The starting design is a nanobody that sits against a DUF1488 family protein from Caballeronia, with all three CDR loops touching a site made of helices and neighbouring loops. All structures and binding outcomes here are computational estimates, and none has been measured.

Target sequence: MRLATYRLLTPASFDFSYATSPTLPIKVPVPEPQISADKSNLTFILPRRGEPVTCIVSRAALEAYFWLAPNADDARTLTVFRNGFGRILAVAERKLLAHPSTHLELSAPDFAKS

Starting nanobody: QVQLQESGGGLVQAGGSLRLSCAASGNIFLIISMGWYRQAPGKERELVASISIQGRTNYADSVKGRFTISRDNAKNTVYLQMNSLKPEDTAVYYCAAGIRLDGDSLLYSVEDVDYWGQGTQVTVSS

The predicted pose of the binder on its target:
């Protein structure tokens, strides 16, 4: 779902009424990424206006495409994720555009070139 | 908590150039979009330019061809190159960041912005 009426290229001419403040800024803390107890996954949240998207990226994908050593600890895994986040997000965005969802799993095939 | 720090504002003669910078710090993991807004005295804050993490851009019609937004994802820094400046470009310029994944990952209205900088003054004399 998407609020298409807010995505027109007329930001300066948007007629926003201040008689009431119908929308307060949302000050939701952004959760840190979490590594699963068995180390097989990293979970992160992508906030959206509707429901946030819970994303899971497999350790196998990080090992195959992001240079994560198989025996890397949590700190190294988070570093690899942070350094690769732009690429991970690009894949996530493409999948969400094709198949909107509130849950998204990113596995090694999602990062392979076609 | 994300913090945005602008630099590069100042006084410039019409026809001149300025380059604004904005560095993000804090919990920067999930910054998706960055951009620049401006607010002249007595006017609403308006989009100038935005850029997605993949490098897609959006510009206000009034600045197209004169301003260029760019982004260094490794430094979490966004830049605004402002050329051919006019007195009507005089405003406080605010760095903006979005953490929400909606649509094309760009900023349009002020409601798209999750974090604001403190602003930097740009004054263009005639």
């Amino acid at each position: 779902m998407r609020l298409a009426t807010y995505r027109l290229l007329t930001p300066a001419s948007f007629d926003f009424s201040y008689a009431t403040s119908p929308t307060l800024p949302i000050k939701v803390p952004v959760p840190e990424p979490q590594i699963s107890a068995d180390k097989s996954n990293l979970t992160f949240i992508l906030p959206r206006r509707g429901e946030p998207v819970t994303c899971i990226v497999s350790r196998a994908a990080l090992e195959a495409y992001f240079w994560l050593a198989p025996n890397a600890d949590d700190a190294r895994t988070l570093t690899v994720f942070r350094n690769g986040f732009g690429r991970i997000l690009a894949v996530a965005e493409r999948k969400l555009l094709a198949h909107p969802s509130t849950h998204l799993e990113l596995s090694a095939p999602d990062f392979a070139k076609s | 908590q994300v913090q945005l720090q602008e630099s590069g504002g100042g006084l410039v003669q019409a026809g001149g150039s300025l380059r604004l910078s904005c560095a993000a710090s804090g919990n920067i993991f999930l910054i998706i979009s960055m951009g620049w807004y401006r607010q002249a005295p007595g006017k609403e804050r308006e989009l100038v330019a935005s850029i997605s993490i993949q490098g897609r851009t959006n510009y206000a019609d009034s600045v197209k061809g004169r301003f260029t937004i760019s982004r260094d994802n490794a430094k979490n820094t966004v830049y605004l190159q402002m050329n051919s400046l006019k007195p009507e470009d005089t405003a406080v310029y605010y760095c903006a960041a979005g953490i929400r994944l909606d649509g094309d990952s760009l900023l349009y209205s002020v409601e798209d912005v999750d974090y604001w900088g403190q602003g930097t003054q740009v004054t263009v004399s005639s």

Numbering runs sequentially along each chain, not by an antibody scheme. In CDR1, F29, L30 and I32 cover a hydrophobic target patch that includes P33, F81, F85 and L89. CDR2 rests on the target helix from G86 to E93, while CDR3 follows the target's P47 to R49 loop. Each variant is built on the best design so far, called the reference, and replaces it only by outperforming it.

## Variant 1

What does I31->V/L106->E/E111->Y do across CDR1 and CDR3?

Result: It underperforms in silico. In the reference, E111 lies against target F16, I31 grazes target F85, and L106 has no lasting partner. The variant cannot be placed reliably, so the cause is unclear.

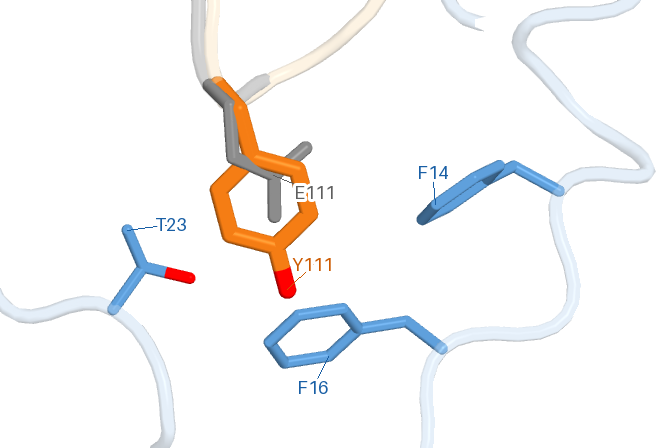
E111->Y overlaid on the reference pose near target F14, F16 and T23, with the old side chain gray, the new orange and the target's residues blue. Dashes in these pictures mark polar contacts in a single prediction; only those that persist from model to model count as bonds in the text.

## Variant 2

How does N27->I/I99->L fare in the same loops?

Result: Predicted affinity is lower. Binder N27 hydrogen-bonds to the backbone of target V30, and I99 contacts target V30 and P47. An isoleucine side chain cannot make that bond, a possible cost, though the new pose is uncertain.

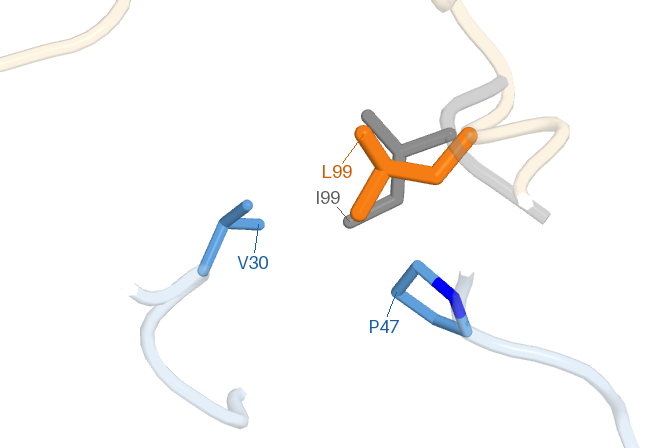
I99->L overlaid on the reference pose beside target V30 and P47.

## Variant 3

What follows from I53->V/D104->I, which trims CDR2 and removes a CDR3 charge?

Result: A large predicted gain makes this the reference. Binder I53 touched target G86 and L89; V53 touches F85 and G86. Position 104 gives up a marginal contact with target E93. The pose shifts, bringing binder N27 and F29 against target E32. The smaller valine may help the nanobody settle on the helix, but neither mutation is tested alone.

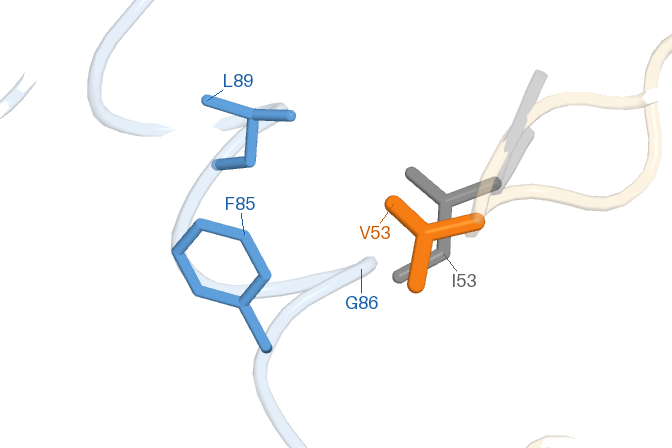
I53->V beside target F85, G86 and L89.

## Variant 4

What if CDR1 takes two smaller side chains, N27->S/L30->T?

Result: The variant is predicted to bind much more weakly. In the reference, N27 engages target V30 and E32, while L30 nestles among target F44, F81 and F85. No dependable pose shows which change matters.

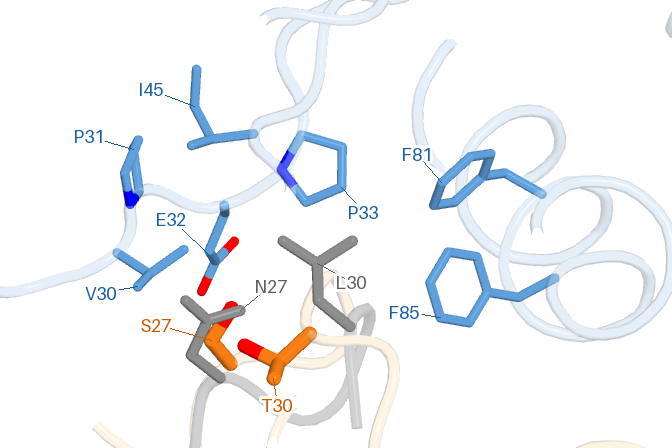
N27->S/L30->T overlaid on the reference pose near target V30, E32, F81 and F85.

## Variant 5

How does rearranging charges with I28->D/L101->R/E111->Y turn out?

Result: The predicted loss is large. Beforehand, binder I28 rests on target R82, L101 touches target L46 and pairs backbones with P47, and E111 skims target R49. Putting charges at two hydrophobic contacts may be costly, but the variant's placement is unresolved.

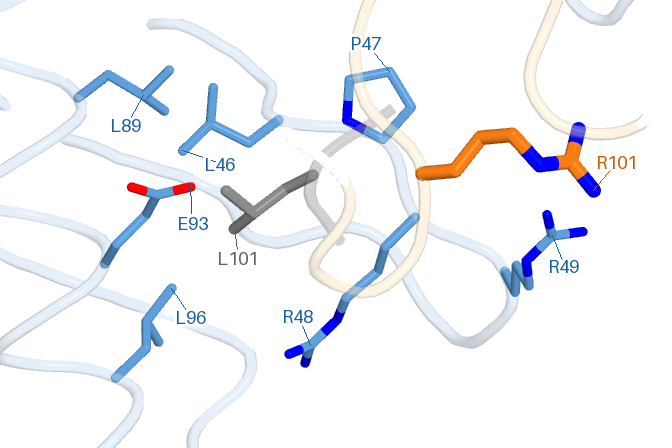
L101->R overlaid on the reference pose near target L46, P47, R48 and E93.

## Variant 6

What about S52->R/I104->D, adding arginine to CDR2 and restoring the CDR3 aspartate?

Result: It outperforms in silico, and both mutations carry forward. Binder S52 had no stable contact, whereas R52 forms a salt bridge with target E93, which binder Q54 now hydrogen-bonds as well. Position 104 stays unengaged, so a long, positive side chain reaching the helix's acid is the likelier explanation.

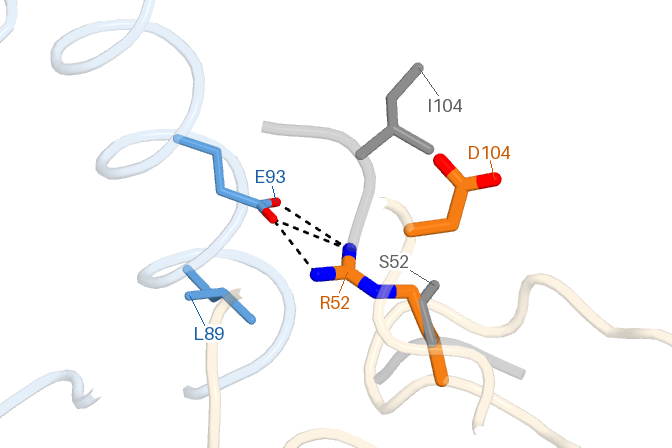
S52->R/I104->D with target L89 and E93.

## Variant 7

Does the conservative pair I31->L/D114->E matter?

Result: Predicted affinity is much lower. In CDR1, position 31 loses its backbone hydrogen bond to target R82. In CDR3, position 114 moves from brushing target I26 to contacting V28 as the pose shifts. Side-chain shape may help position the CDR1 backbone.

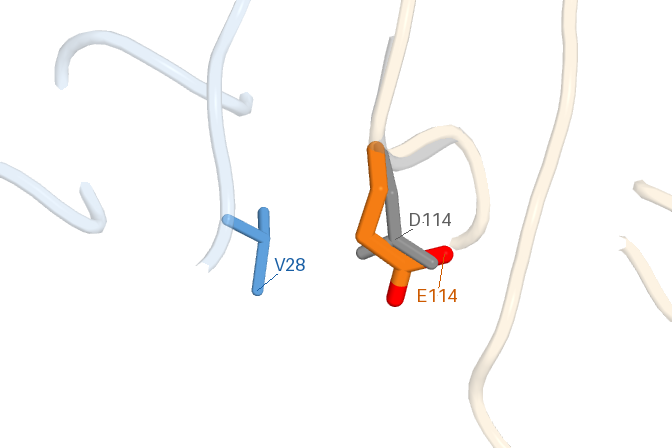
D114->E near target V28, with the reference overlaid on the new pose.

## Variant 8

What happens with L30->F/D102->T, which offers the aromatic patch another ring?

Result: It underperforms by a wide margin in silico. Binder F30 keeps target P33 and F85 but exchanges F44 and F81 for V30, suggesting that the ring fits poorly where leucine sat. In CDR3, T102 still touches target R49 but lacks aspartate's hydrogen bond to that backbone and its contact with R48.

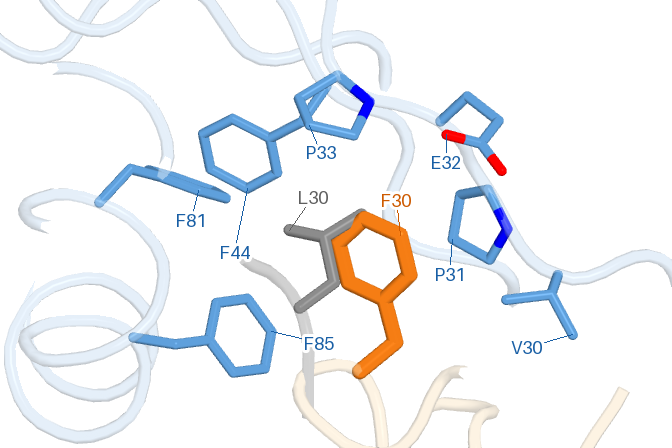
L30->F among target V30, P33, F44, F81 and F85.

## Variant 9

How do rings fare in CDR3, with I99->Y/L101->H?

Result: Much weaker binding is predicted. Binder Y99 retains target V30 but loses P47. H101 preserves the backbone pairing with target P47 while trading E93 for L46. Aliphatic side chains may fit better here, and new bonds to target K27 evidently do not compensate.

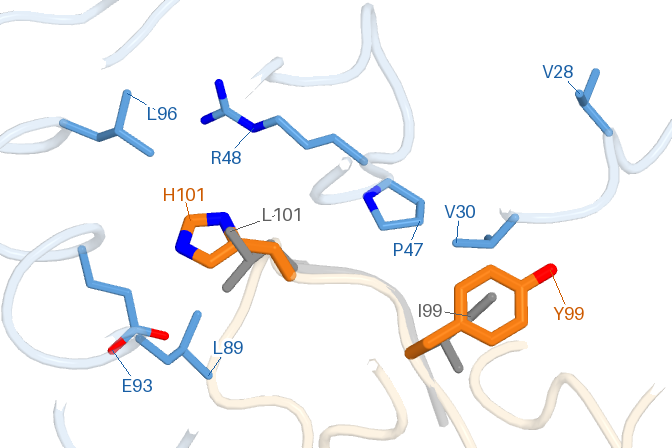
I99->Y/L101->H near target V30, P47, R48 and E93.

## Variant 10

What comes of L30->T/R100->M/V113->A?

Result: It is predicted to bind more tightly and becomes the reference. Binder M100 keeps arginine's contacts with target P47 and R48 without placing a positive charge near R49, which plausibly relieves repulsion. T30 loses target P33 but retains F44, F81 and F85, and position 113 remains unengaged. No mutation is isolated, although the presence of T30 here casts suspicion on N27->S in variant 4.

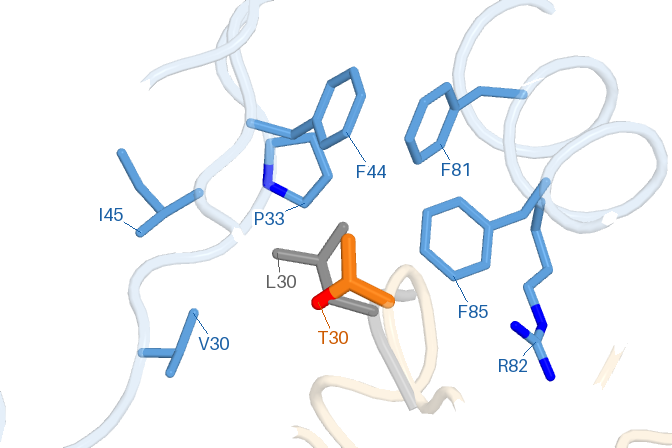
L30->T beside target P33, F44, F81 and F85.

## Variant 11

Where does N27->R/Q54->S lead, lengthening a CDR1 side chain and shortening one in CDR2?

Result: It brings a large predicted loss. Binder R27 keeps the bond to target V30 and adds a salt bridge with E32. However, S54 lacks glutamine's hydrogen bonds to target G86 and E93, and binder I28 leaves target R82. These losses may outweigh the new charge pair.

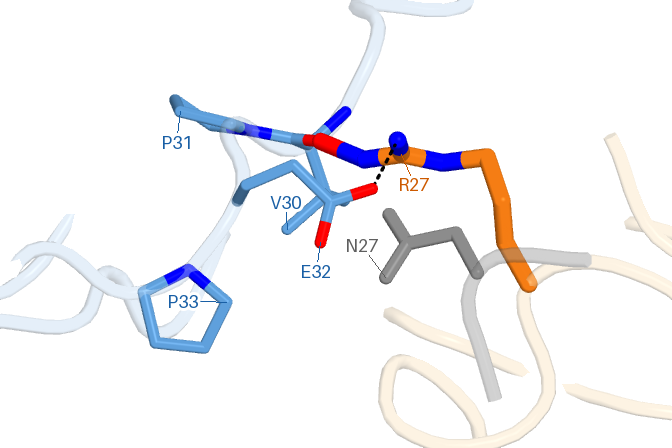
N27->R beside target V30, P31, E32 and P33.

## Variant 12

And the same arginine in different company, N27->R/I99->T/A113->E?

Result: Predicted affinity falls sharply. Binder R27 pairs with target E32 but loses the bond to V30. T99 gives up target P47, while the previously idle position 113 gains a backbone bond to target K27. Binder F29 also loses its bond to target R82, so disturbed CDR1 seating may again contribute.

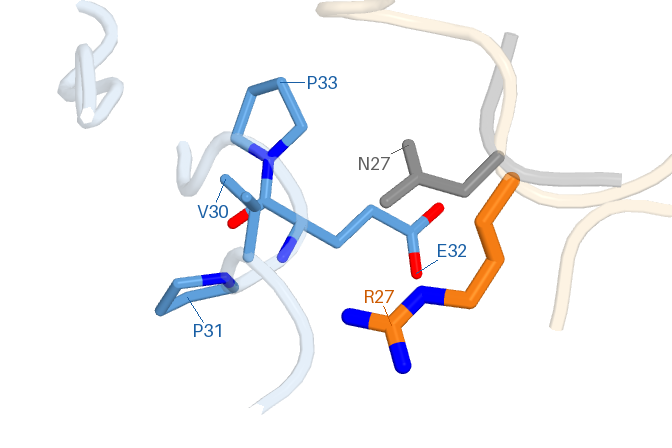
N27->R along the target loop from V30 to P33.

## Variant 13

What does F29->Y/Q54->V do to CDR1 and CDR2?

Result: The variant strongly underperforms in silico. Binder Y29 gains a hydrogen bond to the backbone of target P31 but leaves E32 and L78. V54 still touches target G86, yet its nonpolar side chain cannot reproduce glutamine's bonds to G86 and E93. Either mutation could be responsible.

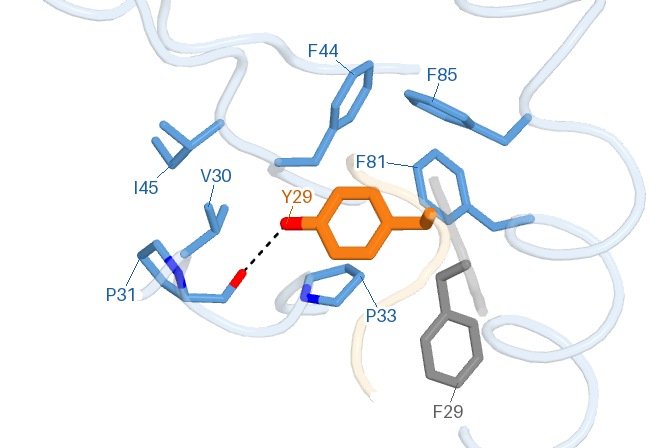
F29->Y near target P31, P33, F81 and F85.

## Variant 14

How does added polarity, V53->T/L101->E, play out?

Result: Modelled binding is much weaker. In the reference, V53 covers target F85 and G86, and L101 lies against target L46, R48 and E93. Lost hydrophobic packing or repulsion from E93 could explain this, but no reliable pose confirms either.

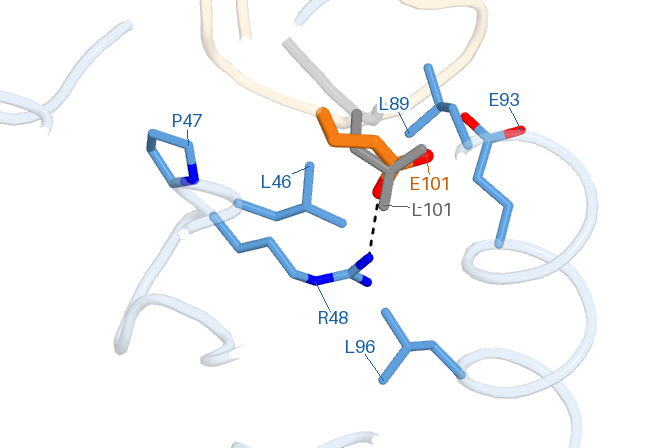
L101->E with target L46, P47, R48 and E93.

## Variant 15

What is the effect of I31->P/D102->Y/L106->F?

Result: A steep predicted loss follows. Binder I31 had a backbone bond to target R82, D102 contacted target R49, and L106 had no regular partner. Proline may distort CDR1, and tyrosine removes a negative charge beside arginines, though the variant's pose is too uncertain to tell.

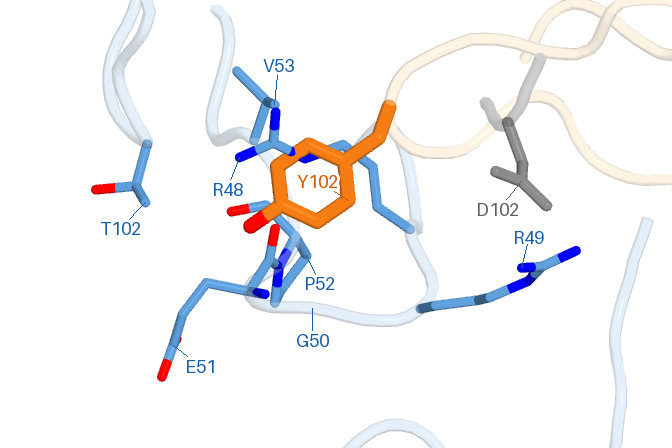
Binder D102->Y overlaid on the reference pose near target R48, R49 and G50.

## Variant 16

What do two small CDR1 changes, T30->S/S33->V, bring?

Result: Predicted affinity is far lower. Binder S30 leaves target F44, F81 and F85 for V30, and binder I28 and F29 lose their backbone bonds to target R82. Position 33 has no persistent contact either way. Threonine's methyl group may help seat the loop, though an indirect effect of V33 remains possible.

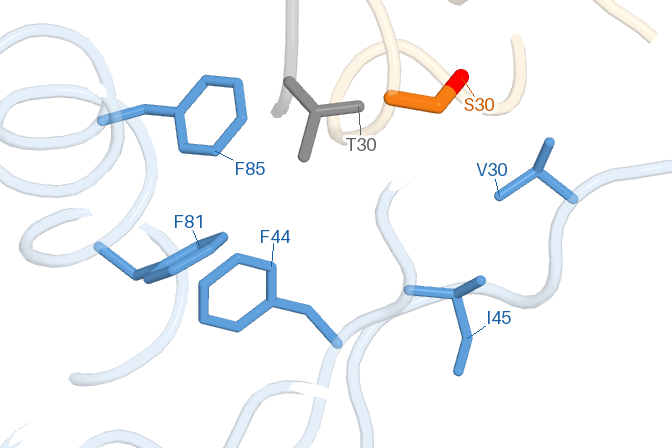
T30->S near target V30, F44, F81 and F85.

## What the target wants

The best design is variant 10, which far outperforms the start in silico and carries L30->T/S52->R/I53->V/R100->M/V113->A.

Final nanobody: QVQLQESGGGLVQAGGSLRLSCAASGNIFTIISMGWYRQAPGKERELVASIRVQGRTNYADSVKGRFTISRDNAKNTVYLQMNSLKPEDTAVYYCAAGIMLDGDSLLYSVEDADYWGQGTQVTVSS

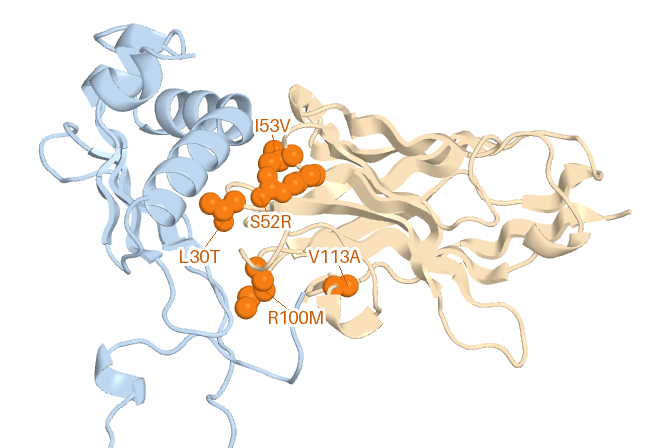
The final complex, with the target pale blue, the binder pale orange and side chains that differ from the start as orange spheres.

Because mutations come in groups, preferences at single positions are inferences. In CDR1, the predictions favor N27 bonding to the backbone of target V30, F29 on the hydrophobic patch, and threonine or leucine at 30 against the target's phenylalanines. Binder I28, F29 and I31 hold target R82 through their backbones.

In CDR2, they favor a compact, nonpolar V53 on the helix, flanked by long, polar R52 and Q54 reaching target E93. In CDR3, they favor nonpolar I99, M100 and L101 around target P47, with D102 beside target R49.

The predictions disfavor variants with rings at binder positions 30, 99 or 101, serine at 30, charge at 101 or a shorter side chain at 54. They also weigh against new salt bridges that come at the expense of CDR1's hold on target R82.